Client: The target is a bacterial dinitrogenase iron-molybdenum cofactor biosynthesis domain-containing protein: MRVAITTWENRISPVADSAREMLVVDLGGGRILRSRHEHFEDESLFERAGKLAEWTVETFICGAISEFYSGLVEGYGIRLIPFVHGEIDEVLNAFMHNSLAGPPCDGRDYQPGARGLIQ
The starting design is an 84-residue minibinder: MKREEVREFFEKVDERNFVREARKFVIRYIKKKKGGGGISEEIYEKAEEFFEFLKKNKHDKEEKFTAFEIFMDSIEKFLERFLQ

Predicted complex (target, then binder):
Amino acid sequence: MRVAITTWENRISPVADSAREMLVVDLGGGRILRSRHEHFEDESLFERAGKLAEWTVETFICGAISEFYSGLVEGYGIRLIPFVHGEIDEVLNAFMHNSLAGPPCDGRDYQPGARGLIQ
Amino acid sequence: MKREEVREFFEKVDERNFVREARKFVIRYIKKKKGGGGISEEIYEKAEEFFEFLKKNKHDKEEKFTAFEIFMDSIEKFLERFLQ
Repeated sequence: MRVAITTWENRISPVADSAREMLVVDLGGGRILRSRHEHFEDESLFERAGKLAEWTVETFICGAISEFYSGLVEGYGIRLIPFVHGEIDEVLNAFMHNSLAGPPCDGRDYQPGARGLIQ
Repeated sequence: MKREEVREFFEKVDERNFVREARKFVIRYIKKKKGGGGISEEIYEKAEEFFEFLKKNKHDKEEKFTAFEIFMDSIEKFLERFLQ
């Protein structure tokens, strides 16, 4: 499974639209198999979403994200997990254990130390 | 939150006080929409990271406005999922 994460200083970037760095990670068997850093400078949000599709990213984990950018990403069939915060290792561990915070359909409980939410 | 409220805040705030005033704005908004304690605490944690990001990065006024608008919209969507 390939996951992309917008990052800032080893944490989830608070706003995806403003992020200049992205970590692309291959996950399997509850482990990180490979990772690489990707950098953006002058690329538009349209071009960045296209790169996610070109890289065969299956899930995009990010912080706050505009409707425009999220629409582009989801338009490629990429799963979006938005409004996540925390350190990258903790976020990835939570993601692999399916414990990024879930939807509010069951009266959402407070989760101390939670790093983000899973839709 | 209405986009007009965010725009009015942005037009009135002194750029040098933006982070401090934005923090107050977020706190007031969360208090209006407070569901459970855990939801509010999580949003405060996200907000603190966001404000540190704004402080450490030299954004011009327009960039700060755009980021803040996106952040507030994300708060609103997050709360809507928990309050429906």
Where do they meet?

Consultant: Mostly on the target's loops. The binder's helix 3 runs past target Trp8, Pro14, Val15 and His85, with Glu49 forming a salt bridge to target Arg11. Helix 4 covers target Ala64 to Glu67 and surrounds target Phe83 with hydrophobic side chains. Every structure and binding verdict here comes from computation, not experiment. Each design mutates the baseline, the best binder so far.

Client: What happens with Ile75 to Lys and Phe82 to Tyr?

Consultant: The pair is predicted to weaken binding greatly, and no reliable pose emerges. In the baseline, Ile75 rests on target Phe83 and Phe82 on target Pro104. A charge beside the target's aromatic ring may be costly, though the mutations aren't tested separately.

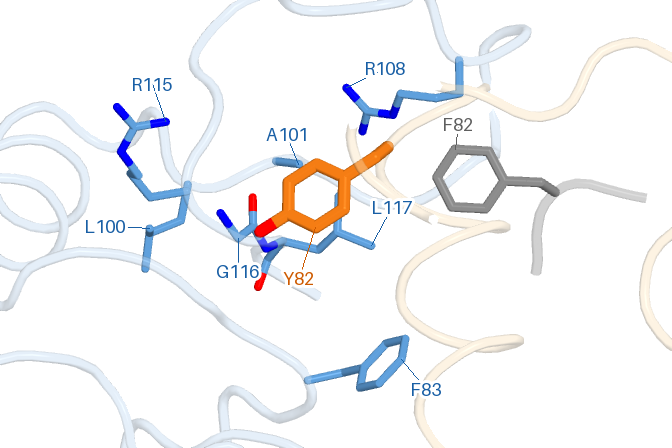
Phe82 to Tyr is overlaid on the baseline pose near target Phe83 and Arg108, with the old side chain gray, the new one orange and target residues blue. The close-ups each come from a single predicted structure, whose polar contacts are dashed; the description keeps to bonds found in a majority of the models.

Client: And Asn57 to Glu with His59 to Leu?

Consultant: This design is superior by the score and becomes the baseline. In the binder's loop, Asn57 only grazes target Trp8, whereas the longer Glu lies against it and makes a hydrogen bond. That plausibly explains the gain, since position 59 has no lasting target contact either way. Binder Arg81 lets go of target Pro104.

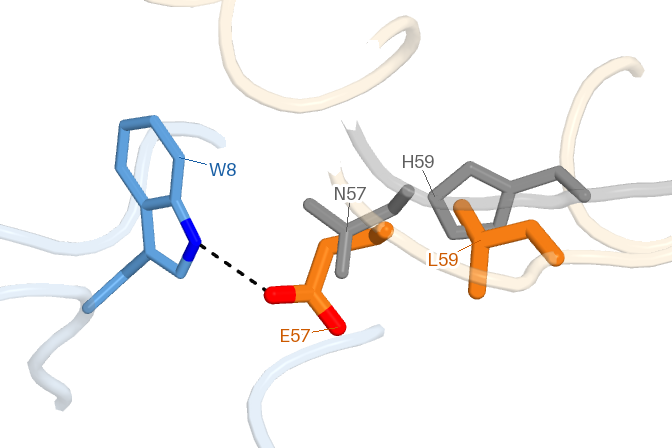
Asn57 to Glu and His59 to Leu are shown with target Trp8.

Client: What about Phe53 to Glu and Ala67 to His?

Consultant: They are predicted to destabilize the complex severely, leaving its arrangement uncertain. Phe53, on helix 3, normally covers target Trp8, Pro14 and Ser18, a largely nonpolar patch that probably suits a carboxylate poorly. His could also crowd helix 4, where Ala67 skims target Val15 and Ser18.

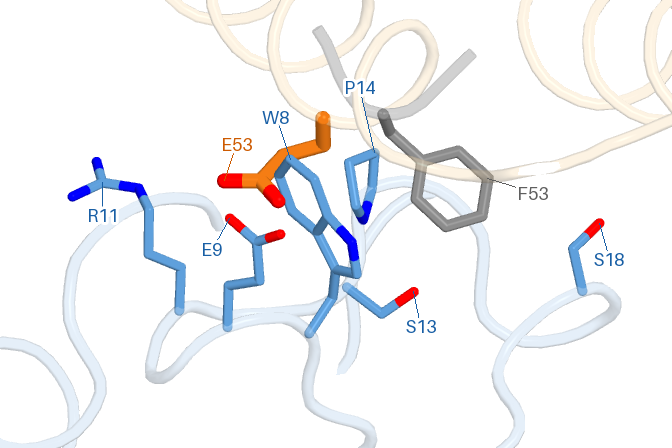
Phe53 to Glu is superimposed on the baseline pose beside target Trp8, Pro14 and Ser18.

Client: How do Glu49 to Ser and Phe71 to Glu fare?

Consultant: The result is inferior by the score. Ser is short and uncharged, so the salt bridge to target Arg11 and the packing on target His85 disappear. On helix 4, Glu gives up Phe71's contact with target Phe83. Either loss could be responsible.

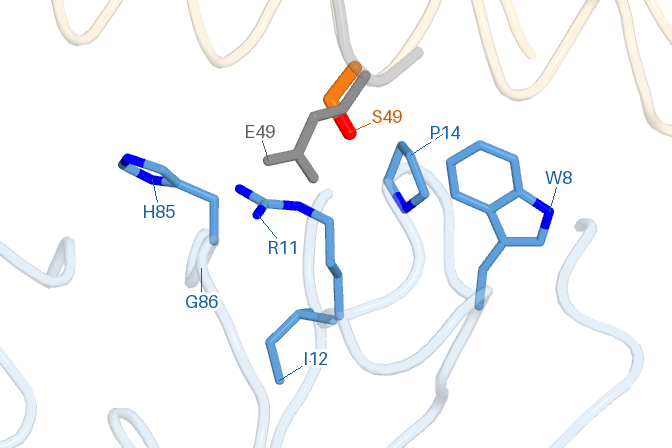
Glu49 to Ser is shown near target Arg11, Pro14 and His85.

Client: Suppose Glu45 goes to His and Phe53 to Met.

Consultant: Predicted binding is about unchanged, so the baseline stays. On helix 3, His45 only brushes target His85, which Glu45 leans on. Met53 keeps target Trp8 and Pro14 but loses Ser18, suggesting that a flexible hydrophobic side chain can do much of the ring's job.

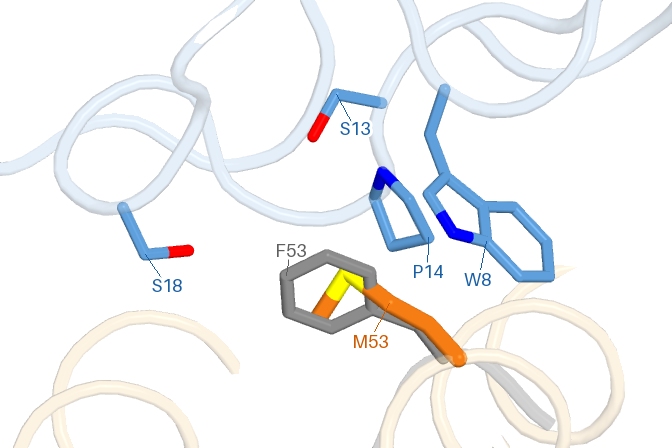
Phe53 to Met appears with target Trp8, Pro14 and Ser18.

Client: What of Glu63 to Val with Ser74 to Thr?

Consultant: That design is far inferior by the score and has no trustworthy pose. Ser74 sits against target Ala64 and Phe83, where a branched side chain may not fit. Glu63 has no steady target contact, but Val is a poorer helix former and might disturb helix 4.

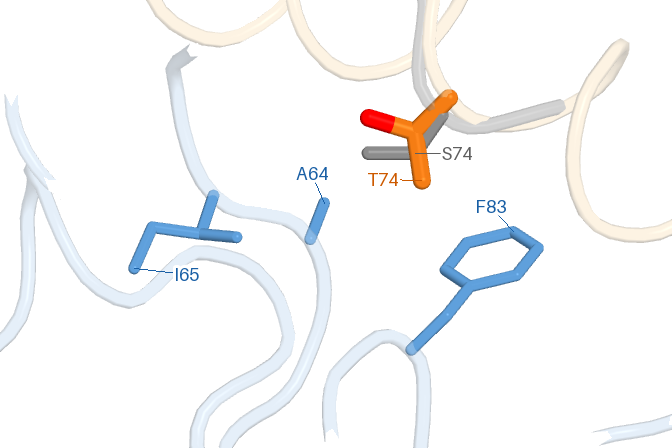
Ser74 to Thr is placed on the baseline pose among target Ala64, Ile65 and Phe83.

Client: Take Ile39 to Val, Glu45 to Val, Glu49 to Asp and Ser74 to Asn together.

Consultant: They come out roughly level by the score and aren't kept. The pose shifts, and Asp49 retains the salt bridge to target Arg11 while losing His85. Val45 still touches target His85, and position 39 stays off the interface. Asn74 preserves Ser's packing and hydrogen-bonds to the backbone of target Ile65, so an unbranched start and a polar tip seem acceptable there.

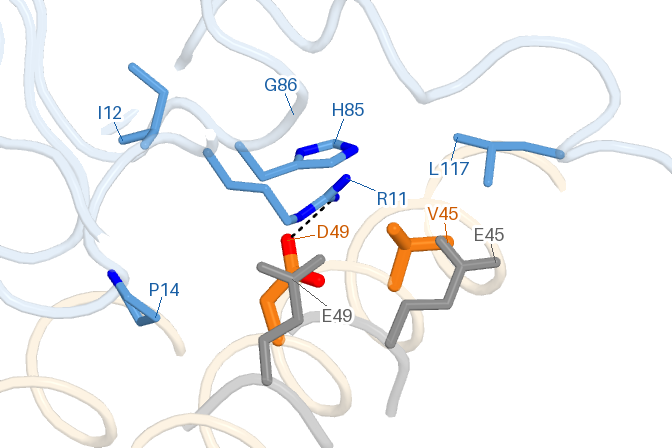
Glu49 to Asp and Glu45 to Val are drawn near target Arg11 and His85.

Client: And Glu63 to Arg with Phe71 to Gln?

Consultant: Binding is predicted to weaken. Position 63 still has no steady target contact, but Gln71 loses target Phe83, as does binder Ile75. Both polar replacements for Phe71 give up that contact, which suggests its ring helps hold the hydrophobic cluster together.

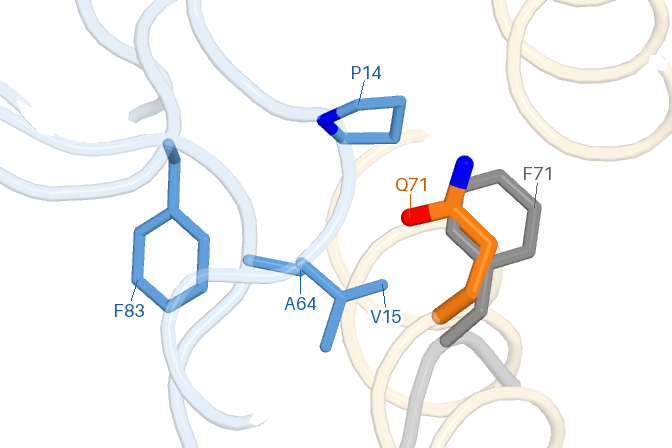
Phe71 to Gln is shown with target Pro14, Val15, Ala64 and Phe83.

Client: How about Glu57 to Tyr and Ser74 to Leu?

Consultant: A large destabilization of the complex is predicted, with no dependable pose. Tyr replaces the carboxylate that hydrogen-bonds to target Trp8, and Leu puts nonpolar bulk beside target Ala64 and Phe83. Without a pose, neither can be singled out.

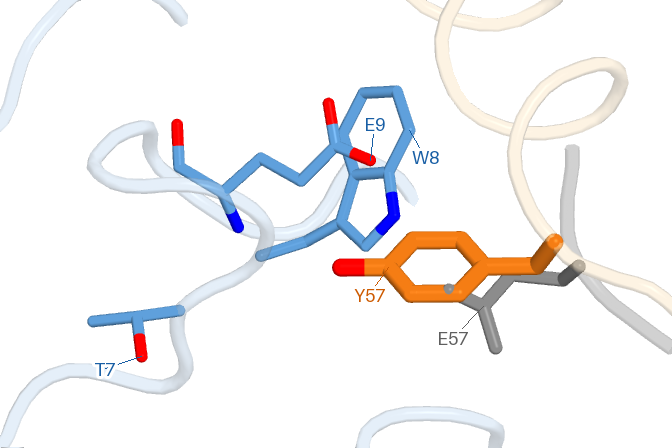
Glu57 to Tyr is overlaid on the baseline pose near target Trp8 and Glu9.

Client: What do Glu45 to Gln and Glu63 to Val do?

Consultant: They are predicted to weaken binding sharply, and the binder's placement is unresolved. Gln is a mild change for a residue lying on target His85, where His and Val appear tolerated. Suspicion falls on Val63, now present in two designs without a clear pose, though target contacts don't explain it.

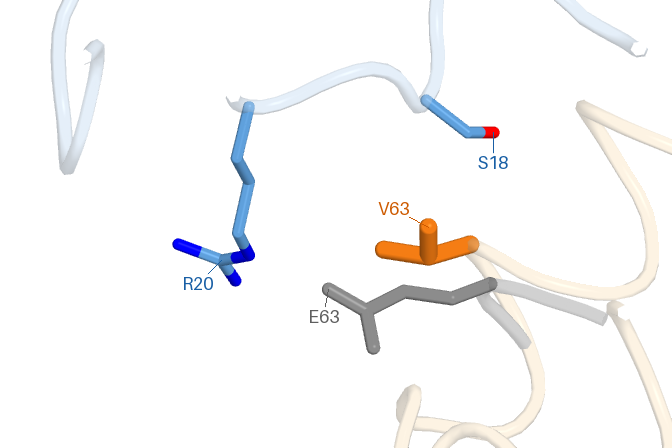
Glu63 to Val is superimposed on the baseline pose near target Ser18 and Arg20.

Client: What about Lys77 to Val and Phe78 to Ile?

Consultant: By the score, that is inferior. Val77 touches target Phe83 but cannot replace Lys77's salt bridge to target Glu67. Ile78 leaves target Phe83 for Pro103, and binder Lys46 and Phe71 also stop packing on that ring. Helix 4 seems to lose both a charge pair and part of its hydrophobic grip.

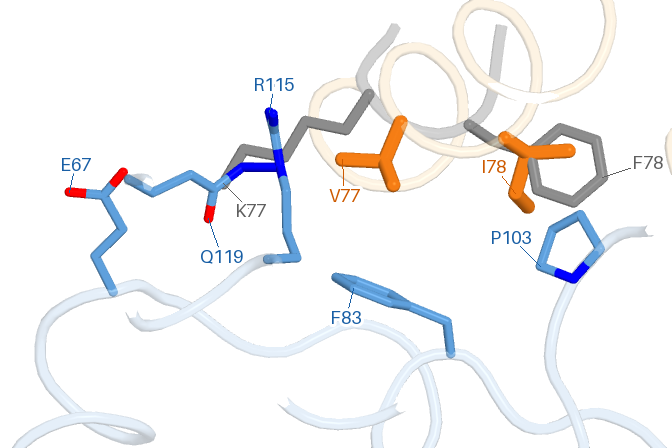
Phe78 to Ile and Lys77 to Val appear with target Glu67, Phe83 and Pro103.

Client: And Glu49 to Leu with Lys77 to Glu?

Consultant: This pair is predicted to destabilize the complex. The pose moves and both residues' salt bridges vanish. Leu49 lies against target Trp8, Arg11 and Pro14, apparently without making up the loss, while Glu77 now has the same charge as target Glu67 and makes no steady contact.

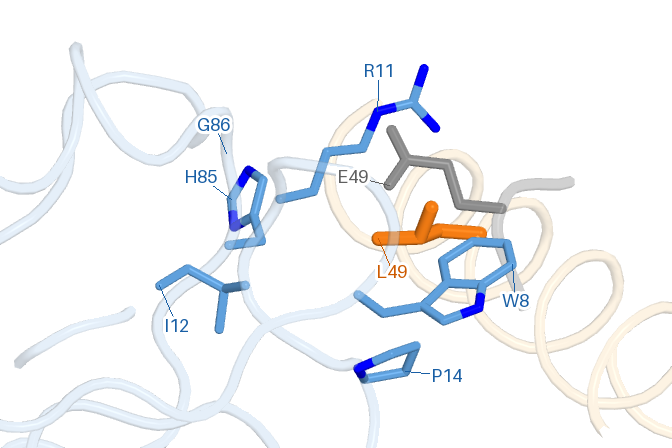
Glu49 to Leu is drawn beside target Trp8, Arg11 and Pro14.

Client: What comes of Arg3 to Lys, Phe53 to Tyr, Ala67 to Leu and Phe82 to Asn?

Consultant: Together they are predicted to strengthen binding, and all four enter the baseline. Tyr53 keeps target Trp8 and Pro14 while gaining a hydrogen bond to target Ser18, presumably through its hydroxyl. Leu67 fills out against target Val15 and Ser18, which Ala hardly reaches. These likely outweigh Asn82 leaving target Pro104 and binder Glu57 losing its packing on target Trp8, though no mutation is isolated. Position 3 remains away from the interface.

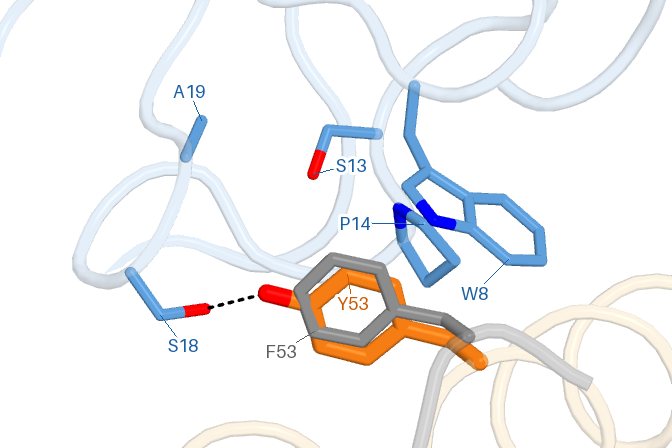
Phe53 to Tyr is shown with target Trp8, Pro14 and Ser18.

Client: How do Val13 to Ile and Lys46 to Ala compare?

Consultant: They are predicted to stabilize the complex, and both are carried forward. On helix 3, Ala46 gives up Lys's hydrogen bonds to target His85 and the Phe83 backbone, yet still touches both residues. Binder Glu49 gains a hydrogen bond to the backbone of target Gly86, and binder Phe71 reaches target Ala64. The smaller side chain may allow closer seating, although Ile13, in a loop off the interface, could contribute indirectly.

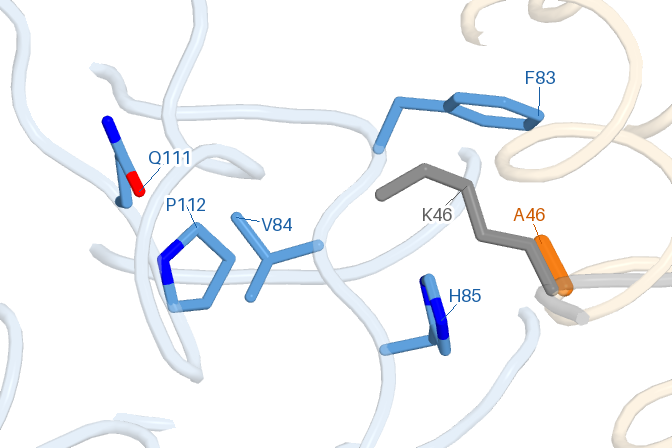
Lys46 to Ala appears beside target Phe83 and His85.

Client: Consider Glu49 to Phe, Lys56 to Asn, Glu57 to Val and Ser74 to Val.

Consultant: That combination is markedly inferior by the score, and the pose shifts. The salt bridges from binder positions 49 and 56 to target Arg11 and Glu9 go, along with hydrogen bonds to target Gly86, Trp8 and Ile65. Phe49, Asn56 and Val74 still pack against the target, so packing seems a poor substitute for those polar links.

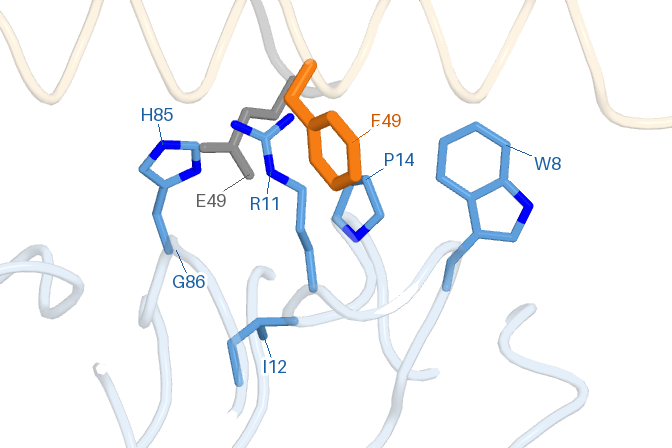
Glu49 to Phe is drawn near target Trp8, Arg11 and Pro14.

Client: And Ile43 to Ala, Ala46 to Lys, Glu49 to Ile and Phe78 to Leu?

Consultant: Predicted binding weakens substantially. In a shifted pose, Lys46 regains its hydrogen bond to the target's Phe83 backbone, but Ile49 merely touches target Arg11, with no salt bridge. Leu78 loses target Phe83, Ala43 loses Ile's faint contact with it, and binder Glu45 leaves target His85. The cost is probably shared.

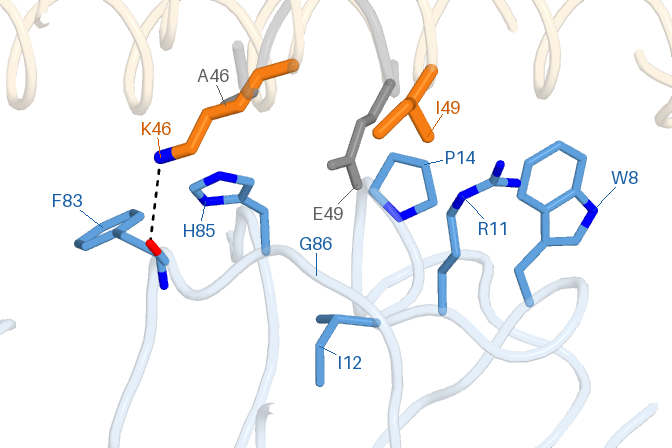
Glu49 to Ile and Ala46 to Lys are shown with target Arg11, Phe83 and His85.

Client: What about Glu42 to Gly and Glu57 to Asp?

Consultant: The complex is predicted to be less stable. Asp57 keeps the charge but seems too short to hydrogen-bond to target Trp8. Position 42 only skims target His85 either way, though Gly may loosen helix 3, where Ala46 loses target Phe83 and Glu49 loses target Gly86.

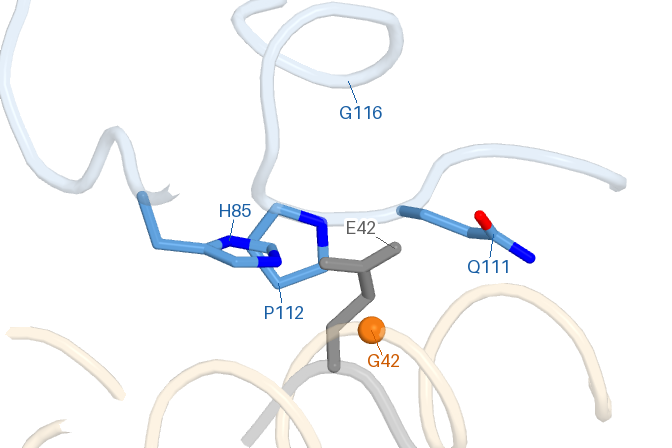
Glu42 to Gly appears near target His85, Gln111 and Pro112.

Client: How does Ile39 to Thr with Leu59 to Tyr do?

Consultant: It is essentially tied by the score, and the baseline stands. Position 39 has no lasting target contact before or after, and Tyr59 only grazes target Ser18, so little changes at the interface.

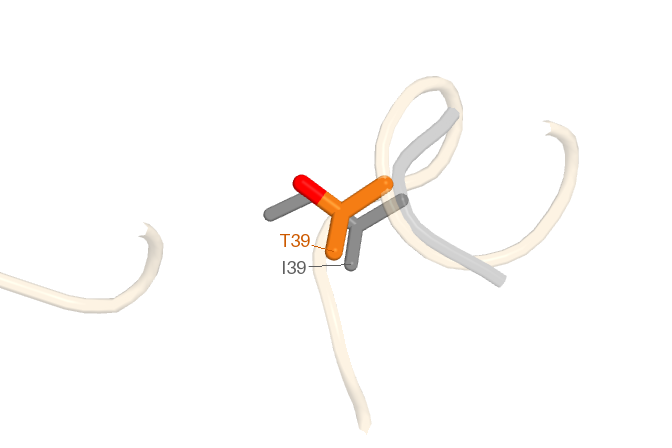
Ile39 to Thr is shown with no target residue close enough to draw.

Client: And Tyr53 to Lys with Ile70 to Trp?

Consultant: These are predicted to destabilize the complex greatly. Lys53 still touches target Trp8 and Pro14 but loses the hydrogen bond to Ser18. On helix 4, Ile70 nestles among target Val15, Asp17, Ala64, Ile65 and Ser66, whereas Trp retains only Asp17 and Ser66. It is probably too big: the pose shifts, and binder Glu57 loses its bond to target Trp8.

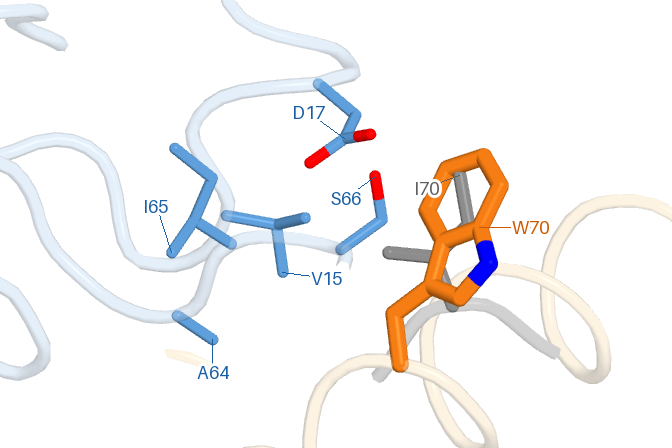
Ile70 to Trp is drawn among target Val15, Asp17, Ala64, Ile65 and Ser66.

Client: Which design is best overall?

Consultant: The one combining Arg3 to Lys, Val13 to Ile, Lys46 to Ala, Phe53 to Tyr, Asn57 to Glu, His59 to Leu, Ala67 to Leu and Phe82 to Asn. It is far superior to the start by the score, with a confidently predicted interface. Its sequence is: MKKEEVREFFEKIDERNFVREARKFVIRYIKKKKGGGGISEEIYEAAEEFFEYLKKEKLDKEEKFTLFEIFMDSIEKFLERNLQ

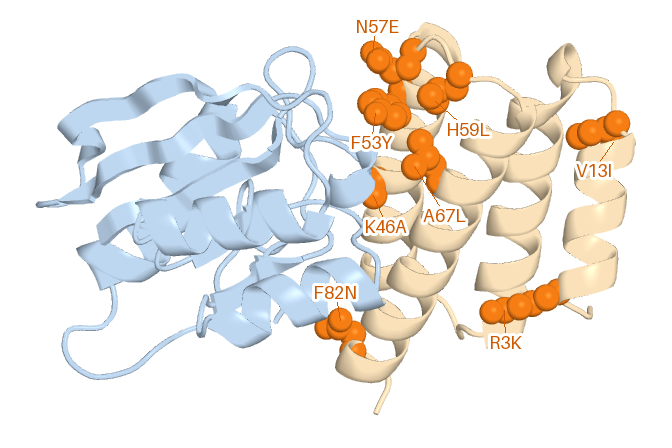
The whole final complex is shown with the target pale blue, the binder pale orange and side chains that differ from the start as orange spheres.

Client: So what does this target want from a binder?

Consultant: The predictions favor a hydrophobic center bordered by polar links, though mutations made in groups leave individual credit inferred. On the binder, Phe71, Ile75 and Phe78 enclose target Phe83, with a small Ala46 alongside. Phe50 and Ile70 cover target Val15, and Leu67 meets target Ser18. Position 53 suits a largely nonpolar side chain on target Trp8 and Pro14, with Tyr also bonding to target Ser18.

Around these, the predictions favor an acid at binder position 49 for target Arg11, Lys at 56 and 77 for target Glu9 and Glu67, Glu at 57 for target Trp8, and Ser or Asn at 74 for the target's Ile65 backbone. They argue against charges at binder positions 53 and 75, polar residues at 71, Trp at 70, Val at 63, Thr, Val or Leu at 74, and trading salt bridges for hydrophobic packing.